The binder covered a largely helical surface of a bacterial anti-anti-sigma factor, where a hydrophobic patch lay among acidic side chains. All structures and binding effects described here were computed, and none was measured.

Target sequence: MRDLTERKRAEEKATLQAREIIEISTPVIQIWDGILMAPLVGTLDSERTQQLMERLLERIVETDSAVALLDVTGVPTIDTRTAQHLAETTTAVRLLGAQAVLTGVRPAIAQTLAHLGVDLGNITTRSTLAAGLRVALNLLNLQMVSGNGSGRKDAQ

Starting 64-residue minibinder: SRKIRRVLRKLARHRALKAKIERELEAAPDGDDPEERRRLREMRRILSFLIRILRRILRRLRSS

Modelled complex:
């Protein structure tokens, strides 16, 4: 006959293990020298969104990255709080001296952000991660060769 | 180390900017420009968040 204390310990251990898996499974990935990518996937509550944003900012400081790609391809809908977190994150990234690019922005997501009143005027957005990576590579090229990358950015 | 010095410089810079914003909020009473005050409060909150992150990184660097 098992007592209730053993069950409670097993539940606590399972909770700690789940938290460790979440922390490992929400990565901020260095996809190129100077470029980080942060995937926002599925239904994220406020705590998970905050943790991901904190890890992104930590990684920017640690790697001295020039560009951070915030990918919402895996996010079906965006509510007001998530939109506010995205705007705050882009501001924080800029304060650290980097650029933020929001990727995976489909027309439905863009319409939702506009209806929520989020100011997207200073946030670079692209519909795909690939297009956002192209922007990021152009931004790095501008830092290395200031005249050339500027012309390519205007052509987009 | 060089990494610690870089983090300390960022920390000092953002602390100074936060202090400047706090002085502007005290100098600009309610009713002058409500949208500017809202923007200053938002920036203060973001800077507090960044300062917390920089302190965490610094603590990690010093403990290794």
């Amino acid at each position: 006959m098992r007592d209730l204390t053993e069950r409670k310990r097993a539940e606590e251990k399972a909770t700690l293990q789940a938290r460790e898996i979440i922390e490992i499974s929400t990565p901020v990935i260095q996809i190129w020298d100077g470029i980080l990518m942060a995937p926002l996937v599925g239904t994220l509550d406020s705590e998970r969104t905050q943790q991901l944003m904190e890890r992104l900012l930590e990684r920017i400081v640690e790697t001295d990255s020039a560009v951070a790609l915030l990918d919402v391809t895996g996010v079906p809908t965006i509510d007001t709080r998530t939109a506010q977190h995205l705007a705050e994150t882009t501001t924080a990234v800029r304060l650290l001296g980097a650029q933020a690019v929001l990727t995976g922005v489909r027309p439905a997501i863009a319409q939702t952000l506009a209806h929520l009143g989020v100011d997207l005027g200073n946030i670079t957005t692209r519909s795909t991660l690939a297009a956002g990576l192209r922007v990021a590579l152009n931004l790095l090229n501008l830092q290395m060769v200031s005249g050339n990358g500027s012309g390519r950015k205007d052509a987009q | 180390s060089r990494k610690i010095r870089r983090v300390l410089r960022k920390l000092a810079r953002h602390r100074a900017l936060k202090a400047k914003i706090e002085r502007e909020l005290e100098a600009a009473p309610d009713g002058d420009d409500p949208e500017e005050r809202r923007r200053l409060r938002e920036m203060r909150r973001i800077l507090s968040f960044l300062i917390r992150i920089l302190r965490r990184i610094l603590r990690r660097l010093r403990s290794s």

The binder's second helix laid nonpolar residues across target Leu57, Val61, Ala92, Leu95 and Leu96, while its arginines paired with target Glu54, Glu58, Glu62 and Glu88. The first helix added contacts with target Glu62, Asp64 and Leu95. Every swap was made in the binder, and each mutant was built from and compared with the best design so far, called the working design.

## Mutant 1

Leucine 50 to glutamine was combined with isoleucine 57 to leucine. Leu50 had rested on target Leu57, Ala92, Leu95 and Leu96, and Ile57 on target Glu58 and Val61. In the working design, these swaps seemed highly unfavorable to predicted binding. No reliable complex emerged, plausibly because a polar amide suited the hydrophobic patch poorly, although neither swap was tested alone.

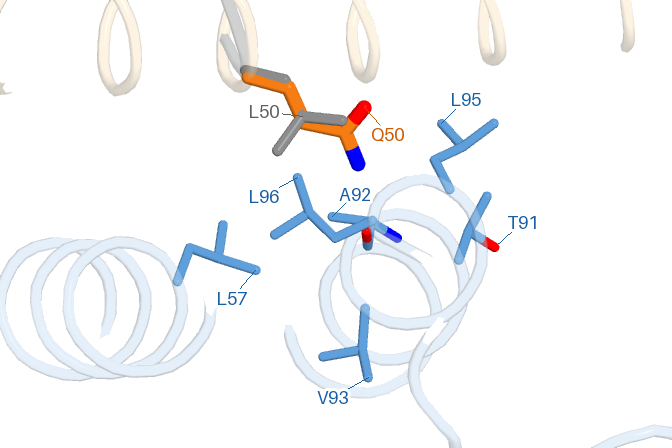
Leucine 50 to glutamine, overlaid on the earlier pose, with the old side chain gray, the new one orange, and target residues including Leu57, Ala92 and Leu96 blue. Throughout, dashed lines are the polar contacts of just the one model drawn; the text follows the consensus of the predictions, so the two can differ.

## Mutant 2

Isoleucine 46 to leucine accompanied arginine 60 to methionine. Ile46 had touched target Glu88, Thr91 and Ala92, and Arg60 had paired with target Glu62. If these swaps were made, binding would probably be severely compromised. The binder could not be placed with confidence; altered branching, the missing charge or both may have been responsible.

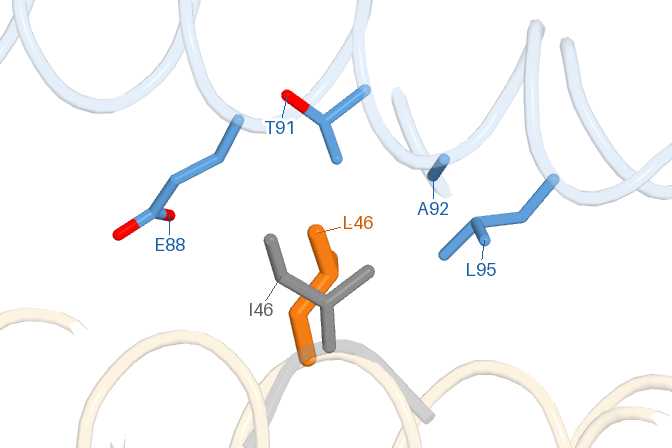
Isoleucine 46 to leucine beside target Glu88, Thr91, Ala92 and Leu95.

## Mutant 3

The swaps were glutamate 42 to methionine and isoleucine 53 to lysine. Glu42 had grazed target Glu88, while Ile53 lay against target Glu54 and Leu57. Against the target, this mutant was predicted to perform far worse than the working design. Its placement was uncertain. Despite nearby acids, lysine's charge may have been costly beside target Leu57.

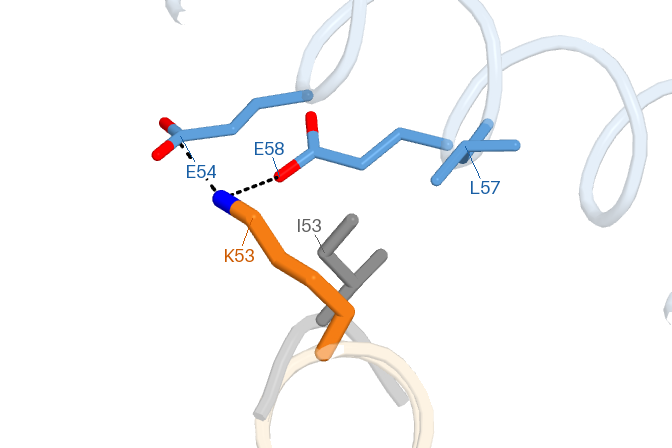
Isoleucine 53 to lysine near target Glu54, Leu57 and Glu58.

## Mutant 4

This mutant combined histidine 14 to phenylalanine, isoleucine 53 to valine and leucine 54 to asparagine. His14 had hydrogen-bonded to the backbone of target Leu95, Ile53 had contacted target Glu54 and Leu57, and Leu54 had brushed target Val61. The swaps made predicted binding much weaker. Without a dependable structure, their effects could not be separated.

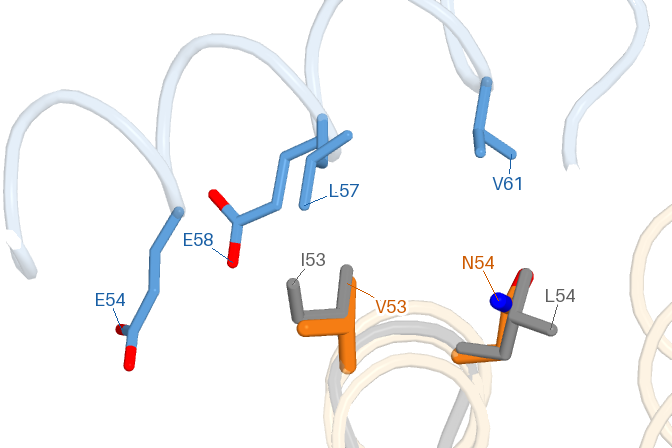
Isoleucine 53 to valine and leucine 54 to asparagine, overlaid on the earlier pose near target Glu54, Leu57 and Val61.

## Mutant 5

Glutamate 42 to glutamine came with arginine 56 to aspartate. Glu42 had lightly touched target Glu88, and Arg56 had formed salt bridges with target Glu54 and Glu58. With these swaps, computed affinity fell sharply. No clear binding mode remained, possibly because aspartate repelled the glutamates that arginine had attracted.

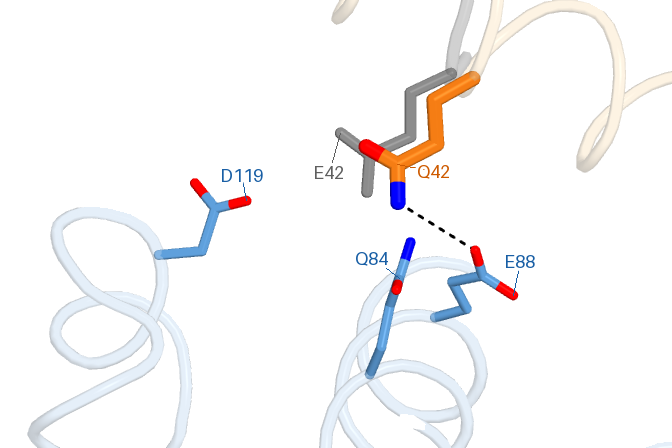
Glutamate 42 to glutamine with target Gln84, Glu88 and Asp119.

## Mutant 6

Phenylalanine 49 to threonine was paired with isoleucine 57 to valine. Phe49 had covered target Gln50, Glu54 and Leu57, and Ile57 had met target Glu58 and Val61. Judged against the working design, the mutant's predicted hold was firmer, and both swaps were carried forward.

Thr49 only skimmed target Glu54, while Val57 sat against target Val61 and Glu62. Binder Leu47 lost its packing against target Leu95, and binder Arg56 its bridge to target Glu54. Smaller side chains may have seated the helix better, but the contacts did not explain the gain.

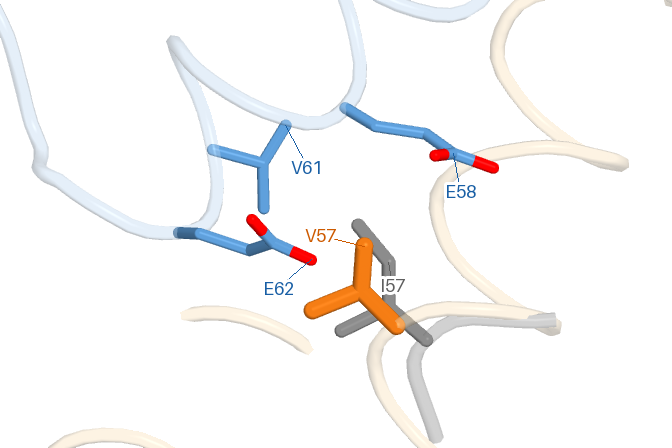
Isoleucine 57 to valine beside target Glu58, Val61 and Glu62.

## Mutant 7

Arginine 2 to proline accompanied isoleucine 53 to valine. Arg2 had no lasting target contact, whereas Ile53 now touched target Glu54, Leu57 and Glu58. The pair appeared favorable to modelled binding and entered the working design.

Pro2 stayed off the target, and Val53 kept isoleucine's partners. Binder Lys3 gained a salt bridge with target Asp64, while target Glu54 gained packing from binder Thr49 and regained its bridge to binder Arg56. Valine may have let its neighbors approach more closely, though proline could also have contributed.

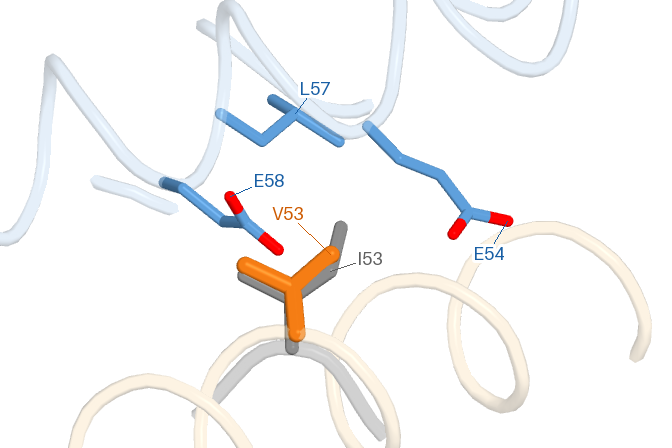
Isoleucine 53 to valine with target Glu54, Leu57 and Glu58.

## Mutant 8

The swaps were lysine 10 to phenylalanine and leucine 54 to asparagine. Lys10 had just reached target Leu96, and Leu54 had leaned on target Val61. Were both made, binding would be expected to suffer greatly. The complex was poorly defined, as in mutant 4, which also carried Asn54. Lost hydrophobic contact was a possible shared cause.

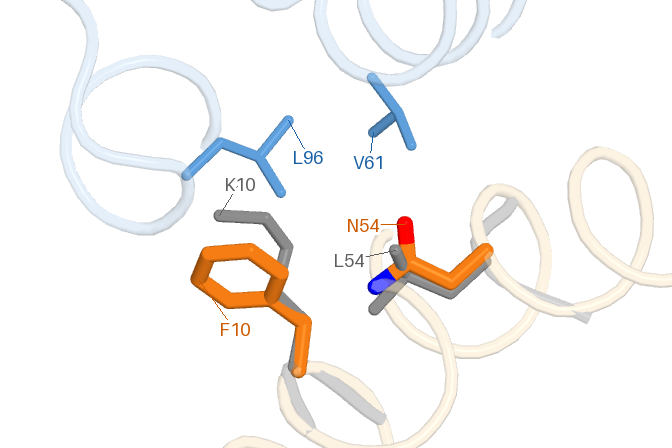
Lysine 10 to phenylalanine and leucine 54 to asparagine, overlaid on the earlier pose near target Val61 and Leu96.

## Mutant 9

Methionine 43 to histidine joined leucine 50 to methionine. Met43 had grazed target Thr91 and Leu95, while Leu50 occupied the hydrophobic patch. In the prediction, this mutant performed worse than the working design. His43 made no stable contact, Met50 kept all of leucine's partners except target Leu57, and binder Val57 left target Glu62. Unbranched methionine perhaps filled the patch less completely.

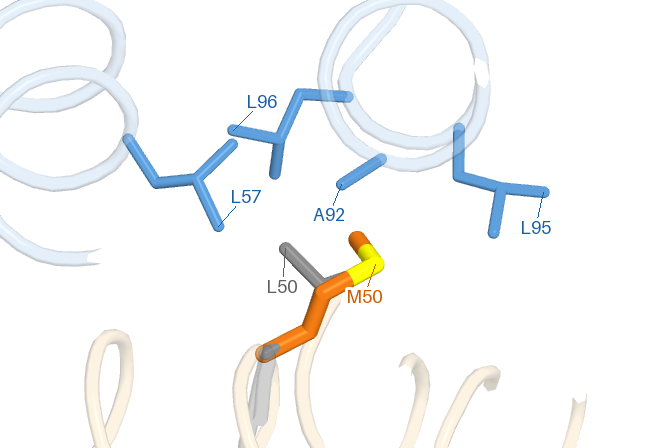
Leucine 50 to methionine among target Leu57, Ala92, Leu95 and Leu96.

## Mutant 10

Glutamate 42 to serine came with two reversions, valine 53 to isoleucine and valine 57 to isoleucine. Glu42 had hydrogen-bonded to target Gln84 while pressing against the like-charged target Glu88. The valines together had covered target Glu54, Leu57, Glu58, Val61 and Glu62. The swaps made computed binding weaker.

Ser42 scarcely reached target Glu88, and Ile53 kept valine's partners. Ile57 lost target Glu62, and binder Thr49 no longer packed against target Glu54. This suggested a preference for valine at one or both sites.

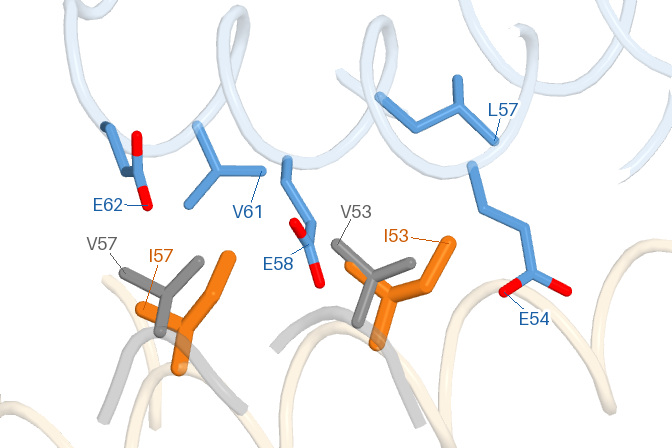
Valine 53 to isoleucine and valine 57 to isoleucine along target Glu54, Leu57, Glu58, Val61 and Glu62.

## Mutant 11

Arginine 45 to tyrosine was combined with arginine 56 to histidine. Arg45 had paired with target Glu88, and Arg56 with target Glu54 and Glu58. With these swaps, predicted affinity dropped steeply. The binder docked differently: Tyr45 met target Val41 and Gly74, hydrogen-bonding to the latter's backbone, and His56 met target Ala130 and Leu133. The salt bridges had probably helped specify the original position.

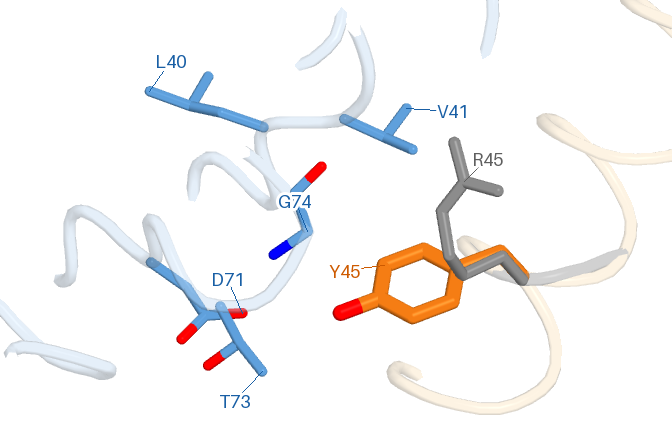
Arginine 45 to tyrosine near target Val41 and Gly74, with the earlier binder overlaid on the mutant's pose.

## Mutant 12

Leucine 50 to glycine accompanied arginine 60 to methionine. Leu50 had filled the hydrophobic patch, and Arg60 had bridged target Glu58 and Glu62. Compared with the working design, the modelled hold was much looser. No trustworthy placement was found. Glycine removes packing and destabilizes helices, and methionine cannot form salt bridges, so either could have mattered.

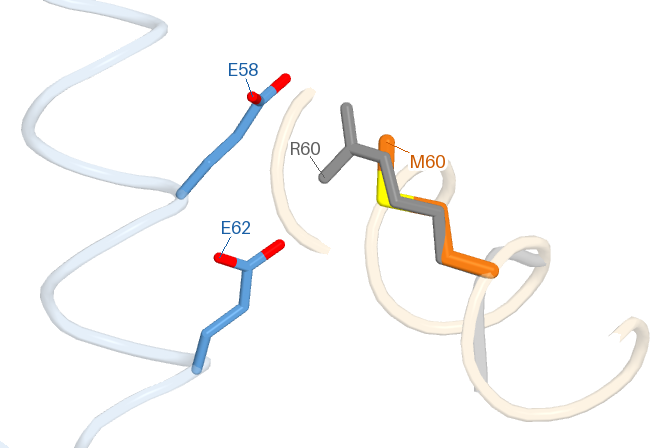
Arginine 60 to methionine, overlaid on the earlier pose beside target Glu58 and Glu62.

## Mutant 13

The swaps were lysine 10 to leucine and valine 53 to asparagine. Lys10 had brushed target Leu96, and Val53 had rested on target Glu54, Leu57 and Glu58. The pair seemed strongly unfavorable to predicted binding. The binder's position was unresolved, and as in mutant 3, a polar residue facing target Leu57 was a plausible cause.

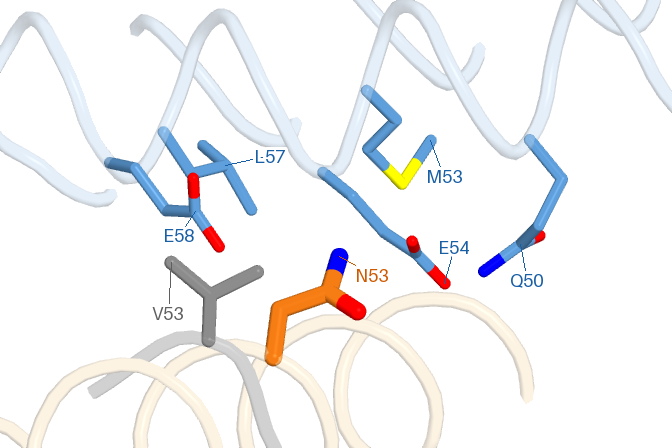
Valine 53 to asparagine near target Glu54, Leu57 and Glu58.

## Mutant 14

Valine 7 to alanine was paired with leucine 54 to methionine. Both original residues had touched target Val61, Val7 only faintly. If these swaps were made, binding would likely be compromised, according to the prediction. Ala7 had no lasting contact, and Met54 shifted to target Leu96. Binder Lys3 lost its bonds to target Asp64 and the Val61 backbone, suggesting that packing here also positioned the first helix.

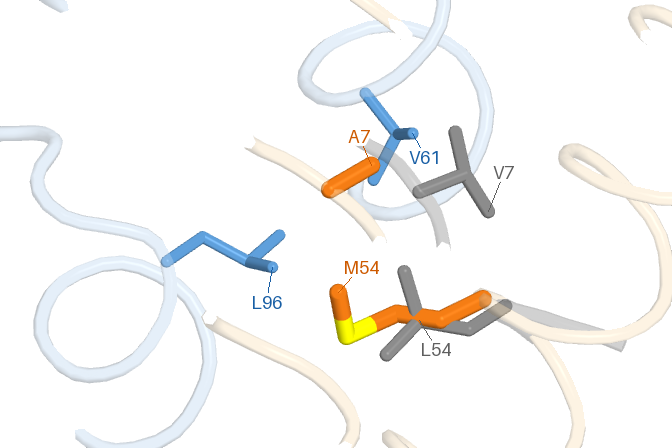
Leucine 54 to methionine and valine 7 to alanine with target Val61 and Leu96.

## Mutant 15

This mutant combined lysine 3 to glutamate, isoleucine 46 to leucine and leucine 50 to tryptophan. Lys3 had engaged target Val61, Glu62 and Asp64, Ile46 target Glu88, Thr91 and Ala92, and Leu50 the hydrophobic patch. Its computed performance against the target was far below the working design's. No credible complex resulted, perhaps through repulsion at Glu3, altered shape at Leu46 or crowding at Trp50.

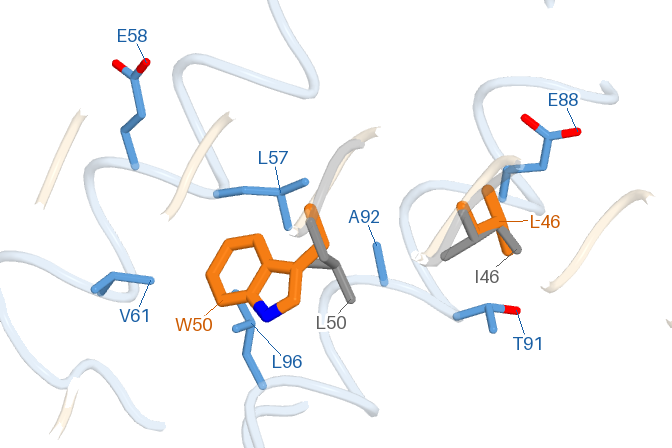
Leucine 50 to tryptophan and isoleucine 46 to leucine, overlaid on the earlier pose near target Leu57, Glu88, Ala92 and Leu96.

## Mutant 16

Leucine 54 to asparagine came with arginine 55 to glutamate. Leu54 had lain against target Val61, while Arg55 had no regular target partner. The swaps weakened predicted binding. Asn54 only grazed target Val61 and Leu96, Glu55 stayed clear, and binder His14 lost target Leu95. Asparagine probably covered this nonpolar surface poorly, but the milder loss suggested that its companions in mutants 4 and 8 had also mattered.

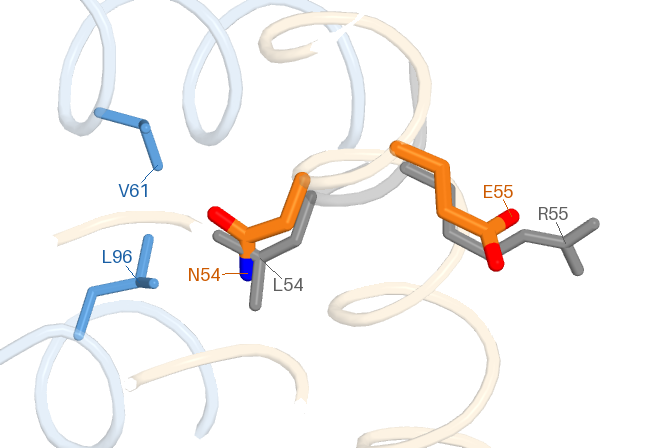
Leucine 54 to asparagine and arginine 55 to glutamate with target Val61 and Leu96.

## Mutant 17

The swaps were histidine 14 to phenylalanine, leucine 17 to methionine and glutamate 42 to serine. His14 had touched target Leu95 and bonded to its backbone, Leu17 had lacked a steady partner, and Glu42 had contacted target Gln84 and Glu88. With these swaps, predicted affinity rose, and all three were carried forward.

Phe14 spanned target Leu95 and Leu96, Met17 brushed target Leu95, and binder Lys10 settled onto target Leu96. Ser42 hydrogen-bonded to target Glu88. Broader hydrophobic cover and relieved repulsion were plausible reasons. However, Phe14 and Ser42 had each appeared in a poorer mutant, and no single swap could be credited.

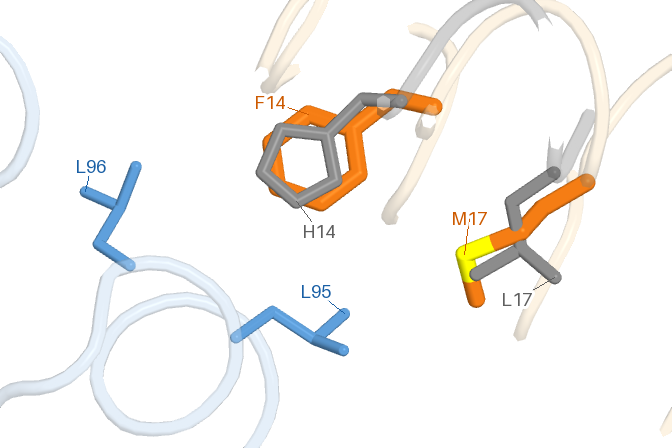
Histidine 14 to phenylalanine and leucine 17 to methionine beside target Leu95 and Leu96.

## Mutant 18

Phenylalanine 14 to tryptophan joined leucine 50 to tryptophan. Both original residues had contacted target Leu95 and Leu96, with Leu50 also reaching target Leu57 and Ala92. Judged against the working design, the expected hold was far looser. The binder found no definite position, possibly because the bulky rings overcrowded the patch.

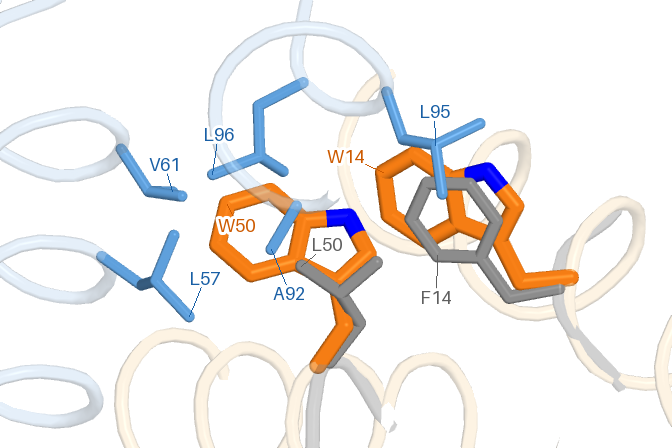
Leucine 50 to tryptophan and phenylalanine 14 to tryptophan, overlaid on the earlier pose near target Leu57, Ala92, Leu95 and Leu96.

## Mutant 19

Lysine 10 to arginine accompanied leucine 50 to tyrosine. Lys10 had rested on target Leu96, and Leu50 on target Leu57, Ala92, Leu95 and Leu96. Placed in the working design, the pair seemed very unfavorable to computed binding. No reliable interface emerged. Tyrosine may have been too large and polar for the patch, though an effect of arginine was not excluded.

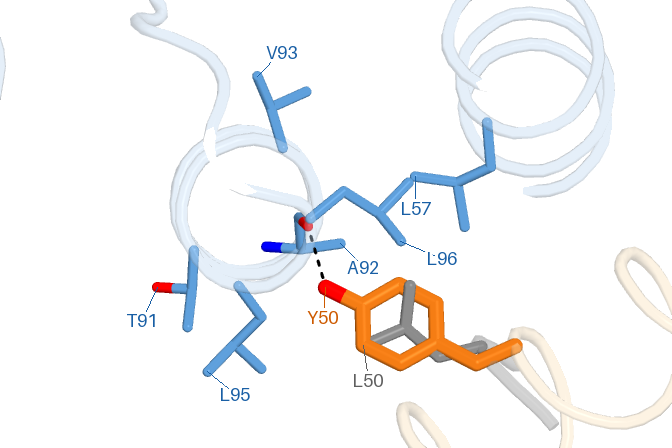
Leucine 50 to tyrosine among target Leu57, Ala92, Leu95 and Leu96.

## Final design and target preferences

Mutant 17 was the best design overall, with a confidently modelled interface and far better predicted binding than the start. It carried arginine 2 to proline, histidine 14 to phenylalanine, leucine 17 to methionine, glutamate 42 to serine, phenylalanine 49 to threonine, isoleucine 53 to valine and isoleucine 57 to valine.

Final sequence: SPKIRRVLRKLARFRAMKAKIERELEAAPDGDDPEERRRLRSMRRILSTLIRVLRRVLRRLRSS

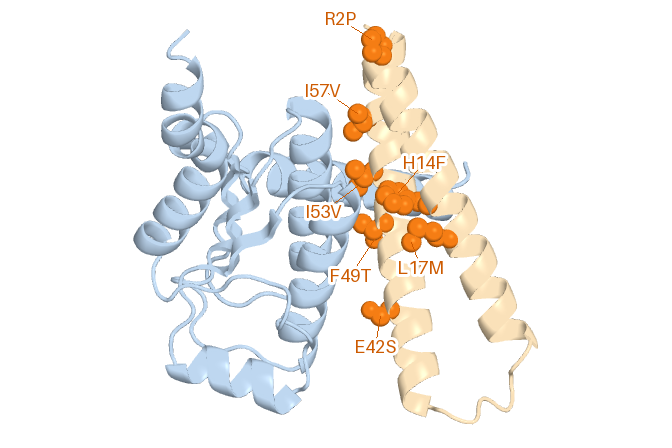
The whole final complex, with the target pale blue, the binder pale orange, and side chains differing from the start as orange spheres.

The predictions favored a closely fitted nonpolar center, although swaps always came in groups, so individual preferences remained inferences. Binder Leu50 sat on target Leu57, Ala92, Leu95 and Leu96, supported by binder Ile46, Leu54 and Phe14. Along the target helix bearing Glu54 and Val61, the favored binder residues were small and branched: Thr49, Val53 and Val57.

Around this center, the predictions favored positive charge. Binder Lys3 and Arg6 paired with target Asp64, binder Arg45 with target Glu88, and binder Arg52, Arg56 and Arg60 with the row of target Glu54, Glu58 and Glu62. Neutral binder Ser42 offered target Glu88 a hydrogen bond. The predictions argued against removing or reversing the salt bridges, placing polar residues at binder positions 53 and 54, and replacing Leu50, since every mutant with a smaller, polar, unbranched or aromatic residue there fared worse.